Student: What is the most distinctive residue at this site on the target, a HEPN domain-containing protein from Pseudomonadota?

Tutor: A tryptophan near the C-terminus, offering a broad aromatic face beside a mostly helical surface. Every structure and binding effect we discuss is computed, not measured.

Student: The target sequence is: MKLTALEIAERQLITALQMWRDGDFISCITLAGAAEEILGKRMRKLGLEPSFDNIKETIVKFARHLGEHEPNIDKTIADLMNLTRNELKHYAGDESLEFDIKADAEEMLERAVSNYTSLTGKLPEGILHFWDTPNGT

The starting design, a 68-residue minibinder, is: MKKAIKNILKKFLGDDLDEEKIEKIAAKVTKIIKKYLRKKVLKAAGGNTNLSDEEDDAWSQFEEALKQ

Predicted complex (target, then binder):
């Protein structure tokens, strides 16, 4: 079977939107994160700006406005934006982790949907239910 | 994004704001950015949206959130 990067990411994103509907936020953020990354890499190859880069640049601007001057602020912000997804993929410790998993899943879905629609011109299946969900609740 | 915004607010305003206020401001700024992103999605899907006005509005709302 031959699959394009877009076909892989599209399937992952549609399934992530289904997981959001079902309340499985751990699975949701994991699949949405995989789709977001695939789509973002493709966007960069095409000279387009992925939503991650746009959000990061916006938050860096807020930091600069408040007086931030450290050259590493981009990396700090990037790490914080990906923290929950990375912990869910790589955590091997014995202690319990605490997450606002619904909010983190919502943020990752926003990033993935933005990348998908920028590349395809289409809205993914399940988007209306996701957008109708009350603000972060 | 909310974690990153909270980190920045704590670093520069943590002496002036308690944790509850920082959380409230970070949530408001996050909501503003999400609204902007959803408008970008609608434009990419074929909508006719003036994103420059939306970006200026987002900055204005950010400034207003900091005044609380």
């Amino acid at each position: 079977m031959k699959l394009t990067a877009l076909e892989i990411a599209e399937r992952q994103l549609i399934t992530a939107l289904q997981m959001w509907r079902d309340g499985d936020f751990i699975s949701c953020i994991t699949l949405a994160g995989a789709a977001e990354e695939i789509l973002g890499k493709r966007m960069r190859k095409l000279g387009l700006e992925p939503s991650f880069d746009n959000i990061k640049e916006t938050i860096v601007k807020f930091a600069r406005h408040l007086g931030e001057h450290e050259p590493n602020i981009d990396k700090t912000i990037a790490d914080l934006m990906n923290l929950t997804r990375n912990e869910l993929k790589h955590y091997a410790g014995d202690e319990s982790l605490e997450f606002d998993i619904k909010a983190d899943a919502e943020e990752m879905l926003e990033r993935a949907v933005s990348n998908y629609t920028s590349l395809t011109g289409k809205l993914p299946e399940g988007i209306l239910h996701f957008w109708d969900t009350p603000n972060g609740t | 994004m909310k974690k990153a915004i909270k980190n920045i607010l704590k670093k520069f305003l943590g002496d002036d704001l308690d944790e509850e206020k920082i959380e409230k401001i970070a949530a408001k700024v996050t909501k503003i950015i999400k609204k902007y992103l959803r408008k970008k999605v609608l434009k990419a899907a074929g909508g006719n949206t003036n994103l420059s006005d939306e970006e200026d509005d987002a900055w204005s709302q950010f400034e207003e959130a900091l005044k609380q």

How do they meet?

Tutor: Binder helix 1 lies along target Ile59, Ile77 and Leu80, helix 2 reaches that tryptophan, Trp131, and helix 3 covers target Phe62. Each round makes swaps in the best design so far, the reference.

Student: Is the F12H/E63D variant a stronger binder than the start, or a weaker one?

Tutor: Much stronger, by prediction, and it becomes the reference. In helix 1, His12 keeps the old phenylalanine's packing against target Leu66, Gly67 and Glu68, adding hydrogen bonds to Glu68 and the Leu66 backbone. In helix 3, Asp63 hydrogen-bonds to target His65, which the longer glutamate only grazed. Either swap could account for the gain.

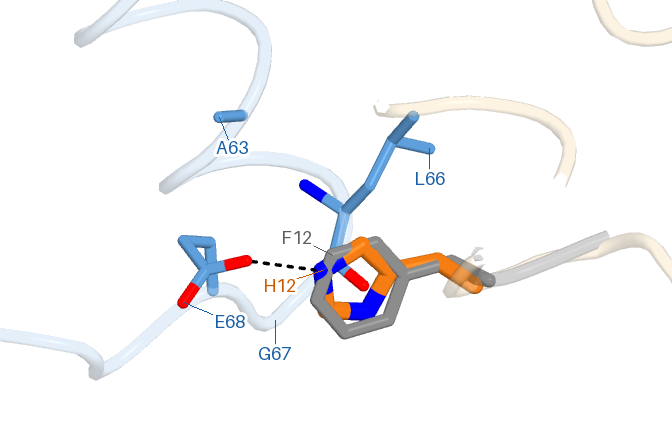
F12H near target Leu66, Gly67 and Glu68, with the old side chain gray, the new one orange and target residues blue. Here and below, any dashes link polar atoms that lie close in one sampled model; the text follows the consensus of the predictions, so the two can differ.

Student: Could L37H weaken the interaction?

Tutor: Unlikely; predicted binding stays similar, so Leu37 remains. Histidine at this helix 2 position keeps the packing on target Ile55 and hydrogen-bonds to target Ser51. Meanwhile, binder Ala4 and Ile5 lose target Ile59, and binder Arg38 loses its bond to the Trp131 backbone, perhaps cancelling any benefit.

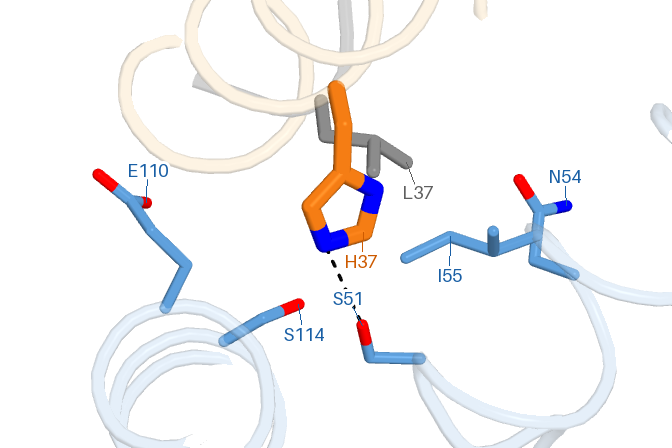
L37H near target Ser51, Asn54 and Ile55.

Student: In which direction does V41T push binding?

Tutor: Upward, in the prediction, so Thr41 is carried forward. Valine in helix 2 packed against target Ser114, Thr117 and Trp131. Threonine keeps the last two, while binder Leu37 gains target Glu110 and Ser114. Trading a methyl for a hydroxyl may suit this partly polar patch, though no new hydrogen bond appears.

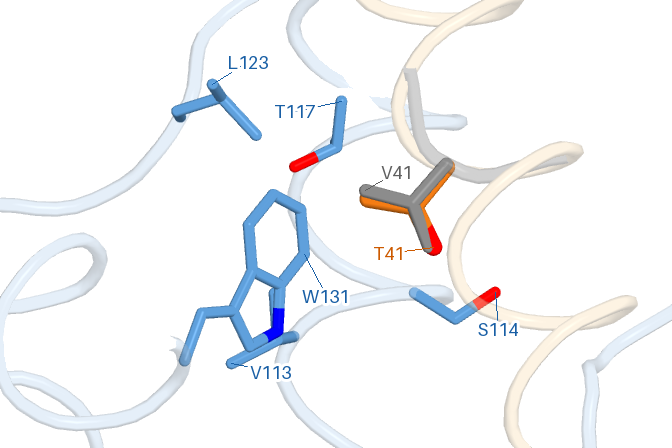
V41T near target Ser114, Thr117 and Trp131.

Student: Is L37H worth it on this reference?

Tutor: Probably, yes. A gain is predicted, and His37 stays. Leucine touched target Ile55, Glu110 and Ser114; histidine now packs on Asn54 and Ile55 and hydrogen-bonds to Thr58. Binder Thr41 also bonds to target Ser114, and binder Glu55 pairs with target Lys61, although binder Lys3 loses its polar contacts. The reference differs from the earlier attempt only at position 41, so the histidine's value seems to depend on that neighbor.

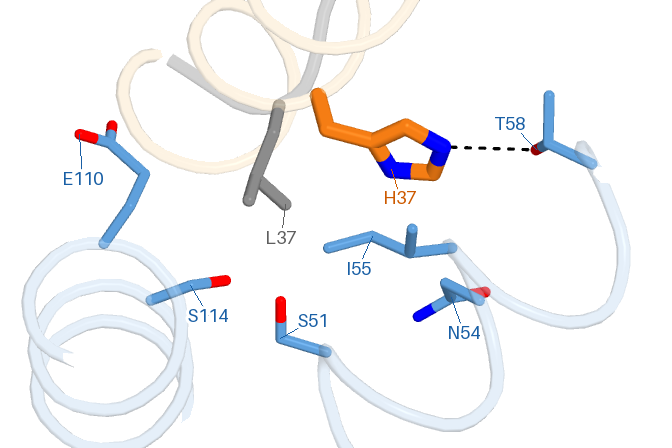
L37H near target Asn54, Ile55 and Thr58.

Student: Is K43L an improvement or a regression?

Tutor: A predicted regression, so it is dropped. Neither side chain at this helix 2 position makes steady contact with the target, and the contacts offer no explanation.

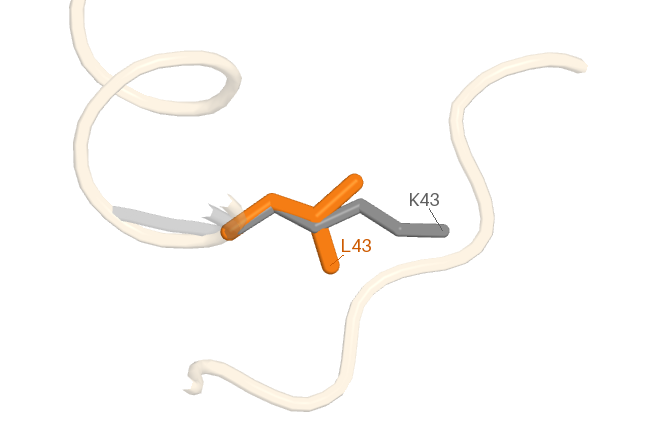
K43L, with no target residue close enough to draw.

Student: Does E55K/D63L compromise binding?

Tutor: Yes, severely in the model, so neither helix 3 swap stays. Lys55 gives up the glutamate's salt bridge to target Lys61. Leu63 still touches target His65 but cannot hydrogen-bond as aspartate did, and binder His37 loses its bond to target Thr58. These polar losses plausibly outweigh the contacts helix 1 regains, but the swaps' shares are unknown.

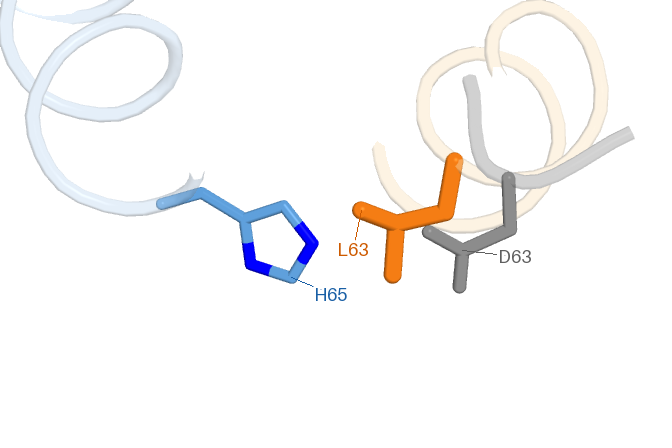
D63L beside target His65.

Student: Which better describes the Y36W variant, stronger or weaker?

Tutor: Weaker, by prediction, so Tyr36 stays in helix 2. Tyrosine only brushed target Thr58, whereas tryptophan packs on target Asn54. Next door, binder His37 trades target Asn54 and Thr58 for Ser51 and Glu110. The larger ring may be displacing a more useful neighbor.

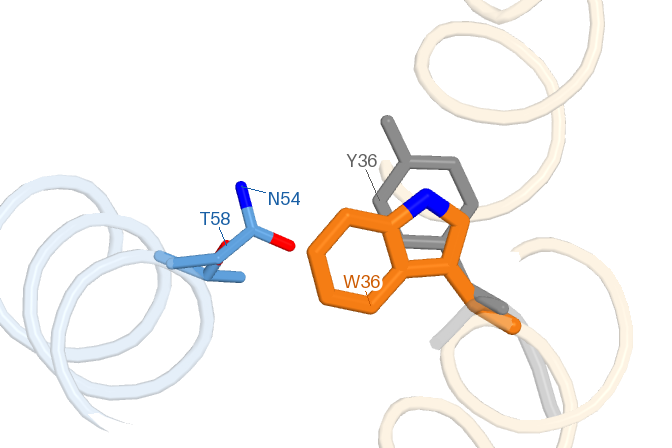
Y36W near target Asn54 and Thr58.

Student: Could E55K/K67R weaken the interaction?

Tutor: Yes, it is predicted to, and both are set aside. Binder position 67 has no steady target contact as lysine or arginine. Lys55 replaces the salt bridge with a positive charge close to target Lys61, and binder His37 again leaves target Thr58. Repulsion is a reasonable suspect, although neither round tests E55K alone.

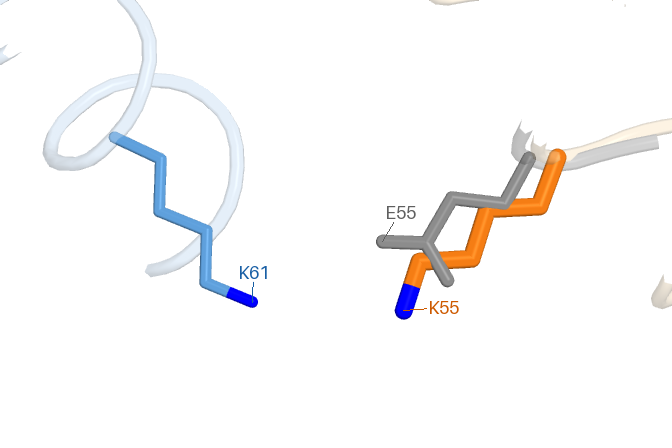
E55K beside target Lys61.

Student: Which way does A44G move binding?

Tutor: Downward, the model says, so alanine remains. Its methyl group, on helix 2, packs against target Thr117, while glycine hardly reaches Thr117 or Gly121. Binder Ile5 also loses target Ile59 and Phe62. Glycine removes packing and may loosen the helix.

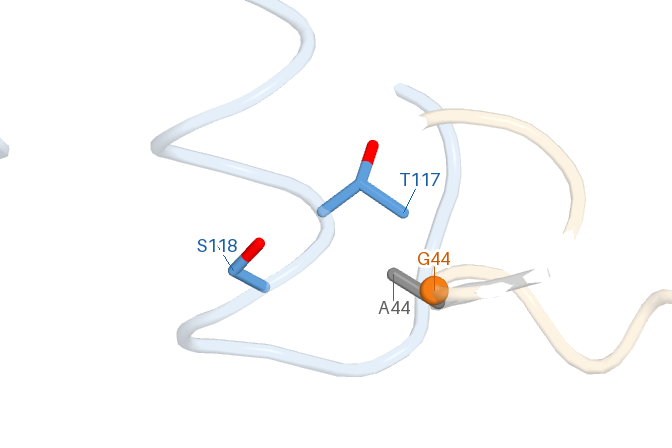
A44G near target Thr117 and Ser118.

Student: What about A44T? Worth it?

Tutor: Probably not; binding is predicted to fall, and Ala44 stays. Threonine keeps target Thr117 and adds Ser118, so lost contact isn't the explanation. Both glycine and threonine favor helices less than alanine does, which could account for both results.

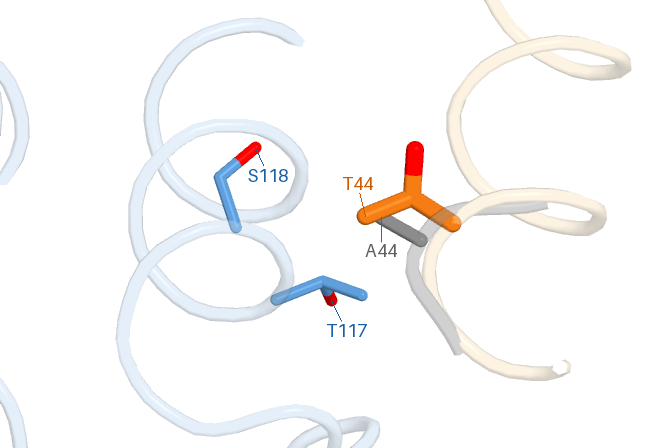
A44T near target Thr117 and Ser118.

Student: For binding, is I33L/L42S a step forward or back?

Tutor: A large predicted step back, so both helix 2 swaps are discarded. Leu33 only skims target Thr58, where isoleucine packed, and Ser42 loses the leucine's contact with target Trp131. The binder shifts, with its Arg38 no longer packing on Trp131 and its Thr41 leaving Thr117. Lost nonpolar cover is a likely cause, but neither swap is isolated.

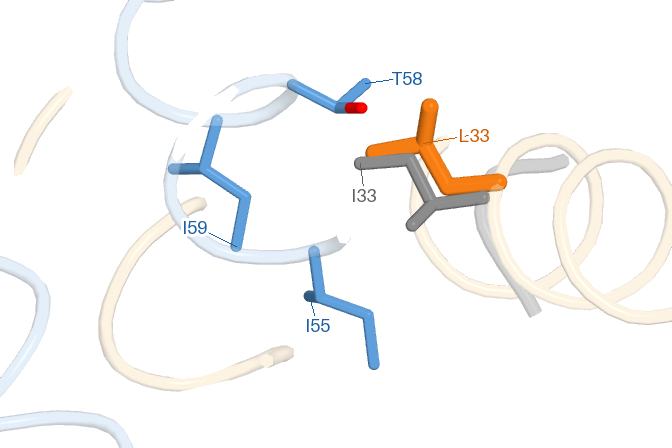
I33L near target Ile55, Thr58 and Ile59.

Student: Does A4I/A58M compromise binding relative to the reference?

Tutor: No, it is a predicted improvement and becomes the reference. In helix 1, Ala4 touched only target Leu80, while isoleucine also reaches Ile77 and Met81. In helix 3, Met58 packs on target Thr58, where alanine made no steady contact. Both plausibly fill spare room, and the pair gains despite losing the bridge from binder Glu55 to target Lys61.

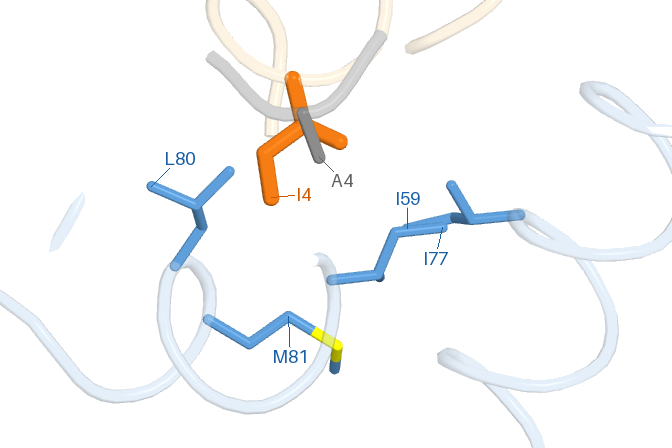
A4I near target Ile77, Leu80 and Met81.

Student: Should the H37Y/M58Q variant bind more strongly or more weakly?

Tutor: More weakly, by prediction, so His37 and Met58 stay. Tyr37 keeps the histidine's contacts with target Asn54, Ile55 and Thr58 and adds a hydrogen bond to the Asn54 backbone. The more polar Gln58, however, scarcely meets target Thr58. Losing methionine's packing may be the cost, though tyrosine's bulk could also matter.

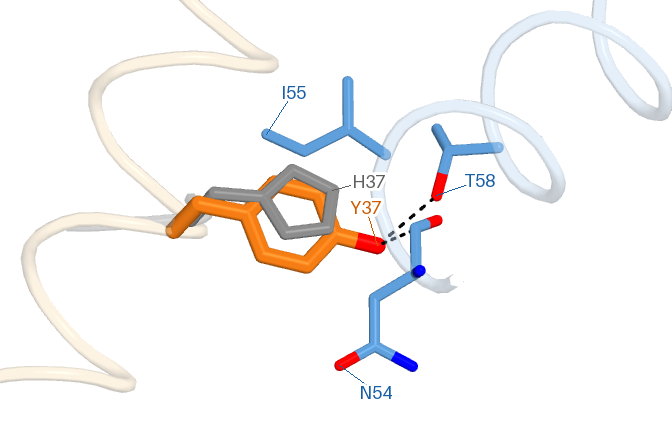
H37Y near target Asn54, Ile55 and Thr58.

Student: Might I4F/V29Q weaken the interaction?

Tutor: Yes, weaker binding is expected, and the reference holds. Phe4 keeps target Ile77 and Leu80 and reaches Ile59, Ala63 and Ile73, but leaves Met81. Binder Ile5 loses target Ile59, and binder Ile8 loses target Phe62. In helix 2, Gln29 touches that same Phe62, as valine did. The ring may disturb helix 1, or the amide may suit an aromatic partner poorly.

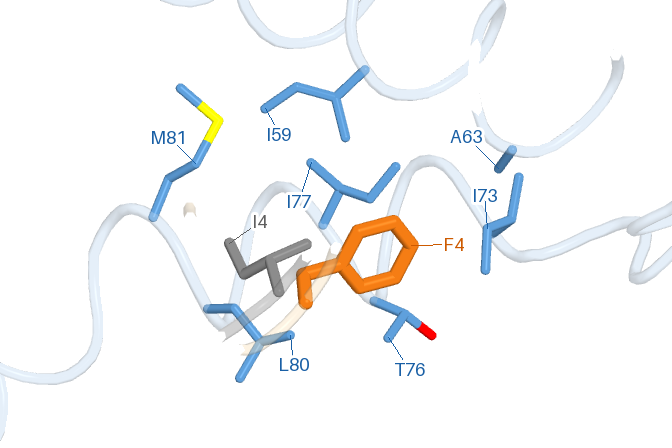
I4F near target Ile59, Ala63, Ile73, Ile77 and Leu80.

Student: In which direction does H12L push binding?

Tutor: Nowhere; the prediction stays put, and His12 is retained. Leucine gives up target Gly67 and the hydrogen bond to Glu68, but packs on Ala63, Leu66 and Glu68. Nonpolar packing can apparently replace that bond, a reason not to credit it alone for the first round's gain.

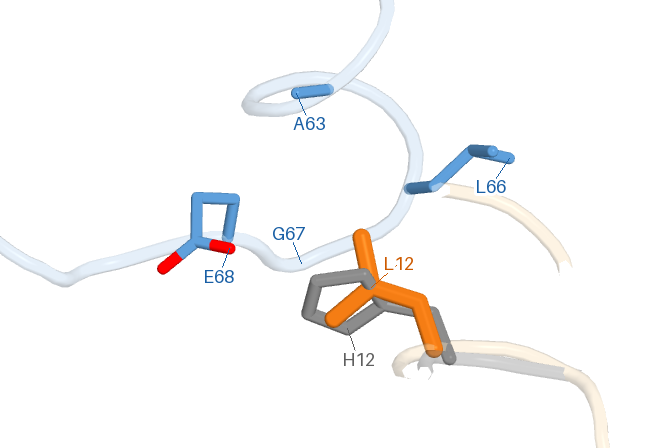
H12L near target Ala63, Leu66 and Glu68.

Student: Is F62M worth making in the binder?

Tutor: Not for binding; no change is expected, so phenylalanine stays. Either side chain at this helix 3 position packs on the target's own Phe62, and with methionine, binder Trp59 touches it too. A large nonpolar group seems sufficient, aromatic or not.

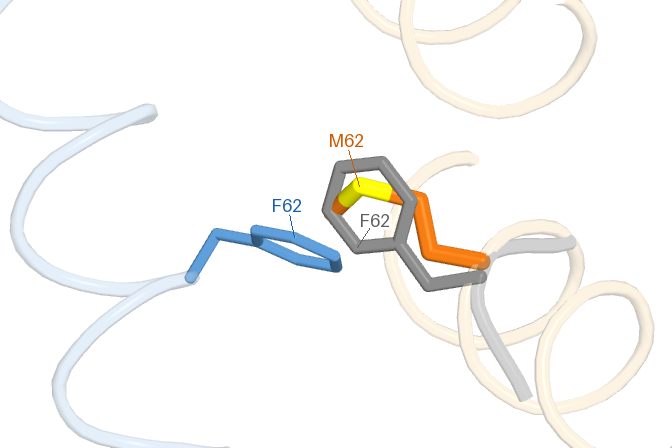
Binder F62M beside target Phe62.

Student: Does R38F count as an improvement or a regression?

Tutor: A regression in predicted binding, so Arg38 stays in helix 2. Arginine forms salt bridges with target Glu106 and Glu110, hydrogen-bonds to the Trp131 backbone and packs on that residue. Phenylalanine keeps only the packing, which suggests that charge and hydrogen bonding matter here.

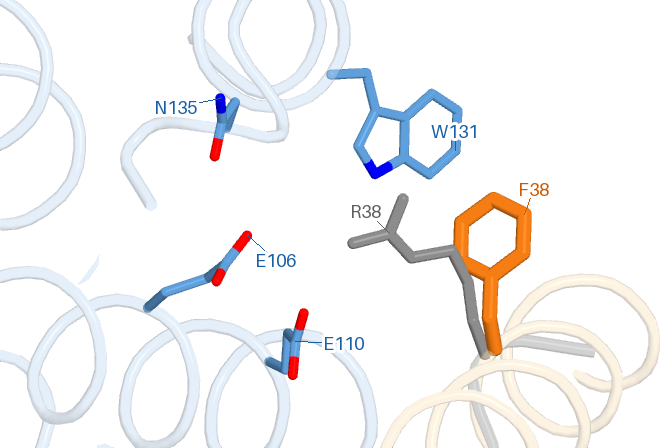
R38F near target Glu106, Glu110 and Trp131.

Student: Does V29I compromise binding?

Tutor: No, it matches the reference in the model, and Val29 remains. Both branched side chains pack on target Phe62, and the extra carbon finds no new partner.

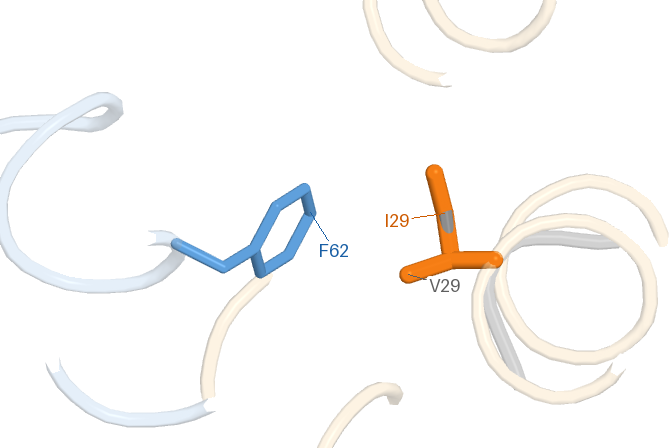
V29I beside target Phe62.

Student: Which design comes out best overall?

Tutor: The one carrying A4I/F12H/L37H/V41T/A58M/E63D. It is predicted to bind far better than the start, with a confidently modelled interface.

Its sequence is: MKKIIKNILKKHLGDDLDEEKIEKIAAKVTKIIKKYHRKKTLKAAGGNTNLSDEEDDMWSQFDEALKQ

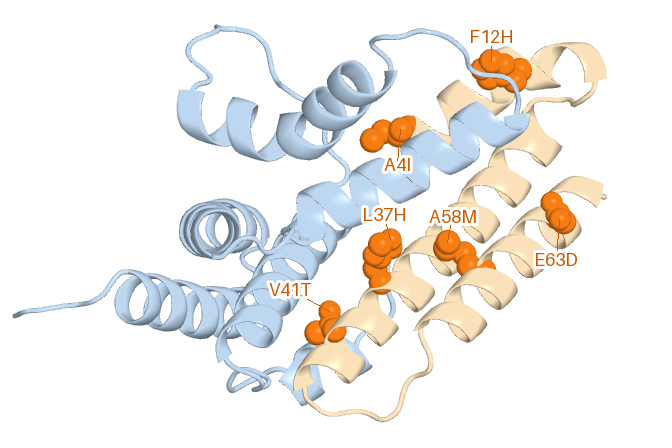
The final complex, with the target pale blue, the binder pale orange and side chains that differ from the start as orange spheres.

Student: So what does this target want from a binder?

Tutor: The predictions favor nonpolar packing bordered by well-placed polar groups. Binder Ile4 fits against target Ile77, Leu80 and Met81, and binder Ile33 and Met58 cover target Thr58, although these were changed only in pairs. Target Phe62 accepts valine or isoleucine at binder position 29, and phenylalanine or methionine at 62. Position 12 takes histidine or leucine.

Along binder helix 2, they favor His37 together with Thr41, facing target Thr58 and Ser114, and Arg38 for the target's glutamates and Trp131. They also support keeping Leu42 on that tryptophan and Ala44 against target Thr117.

They argue against tryptophan at binder position 36, phenylalanine at 38, leucine at 43, and glycine or threonine at 44. More tentatively, from paired swaps, they discourage a positive charge facing target Lys61, leucine in place of binder Asp63, phenylalanine at 4, and polar replacements at 29, 42 or 58.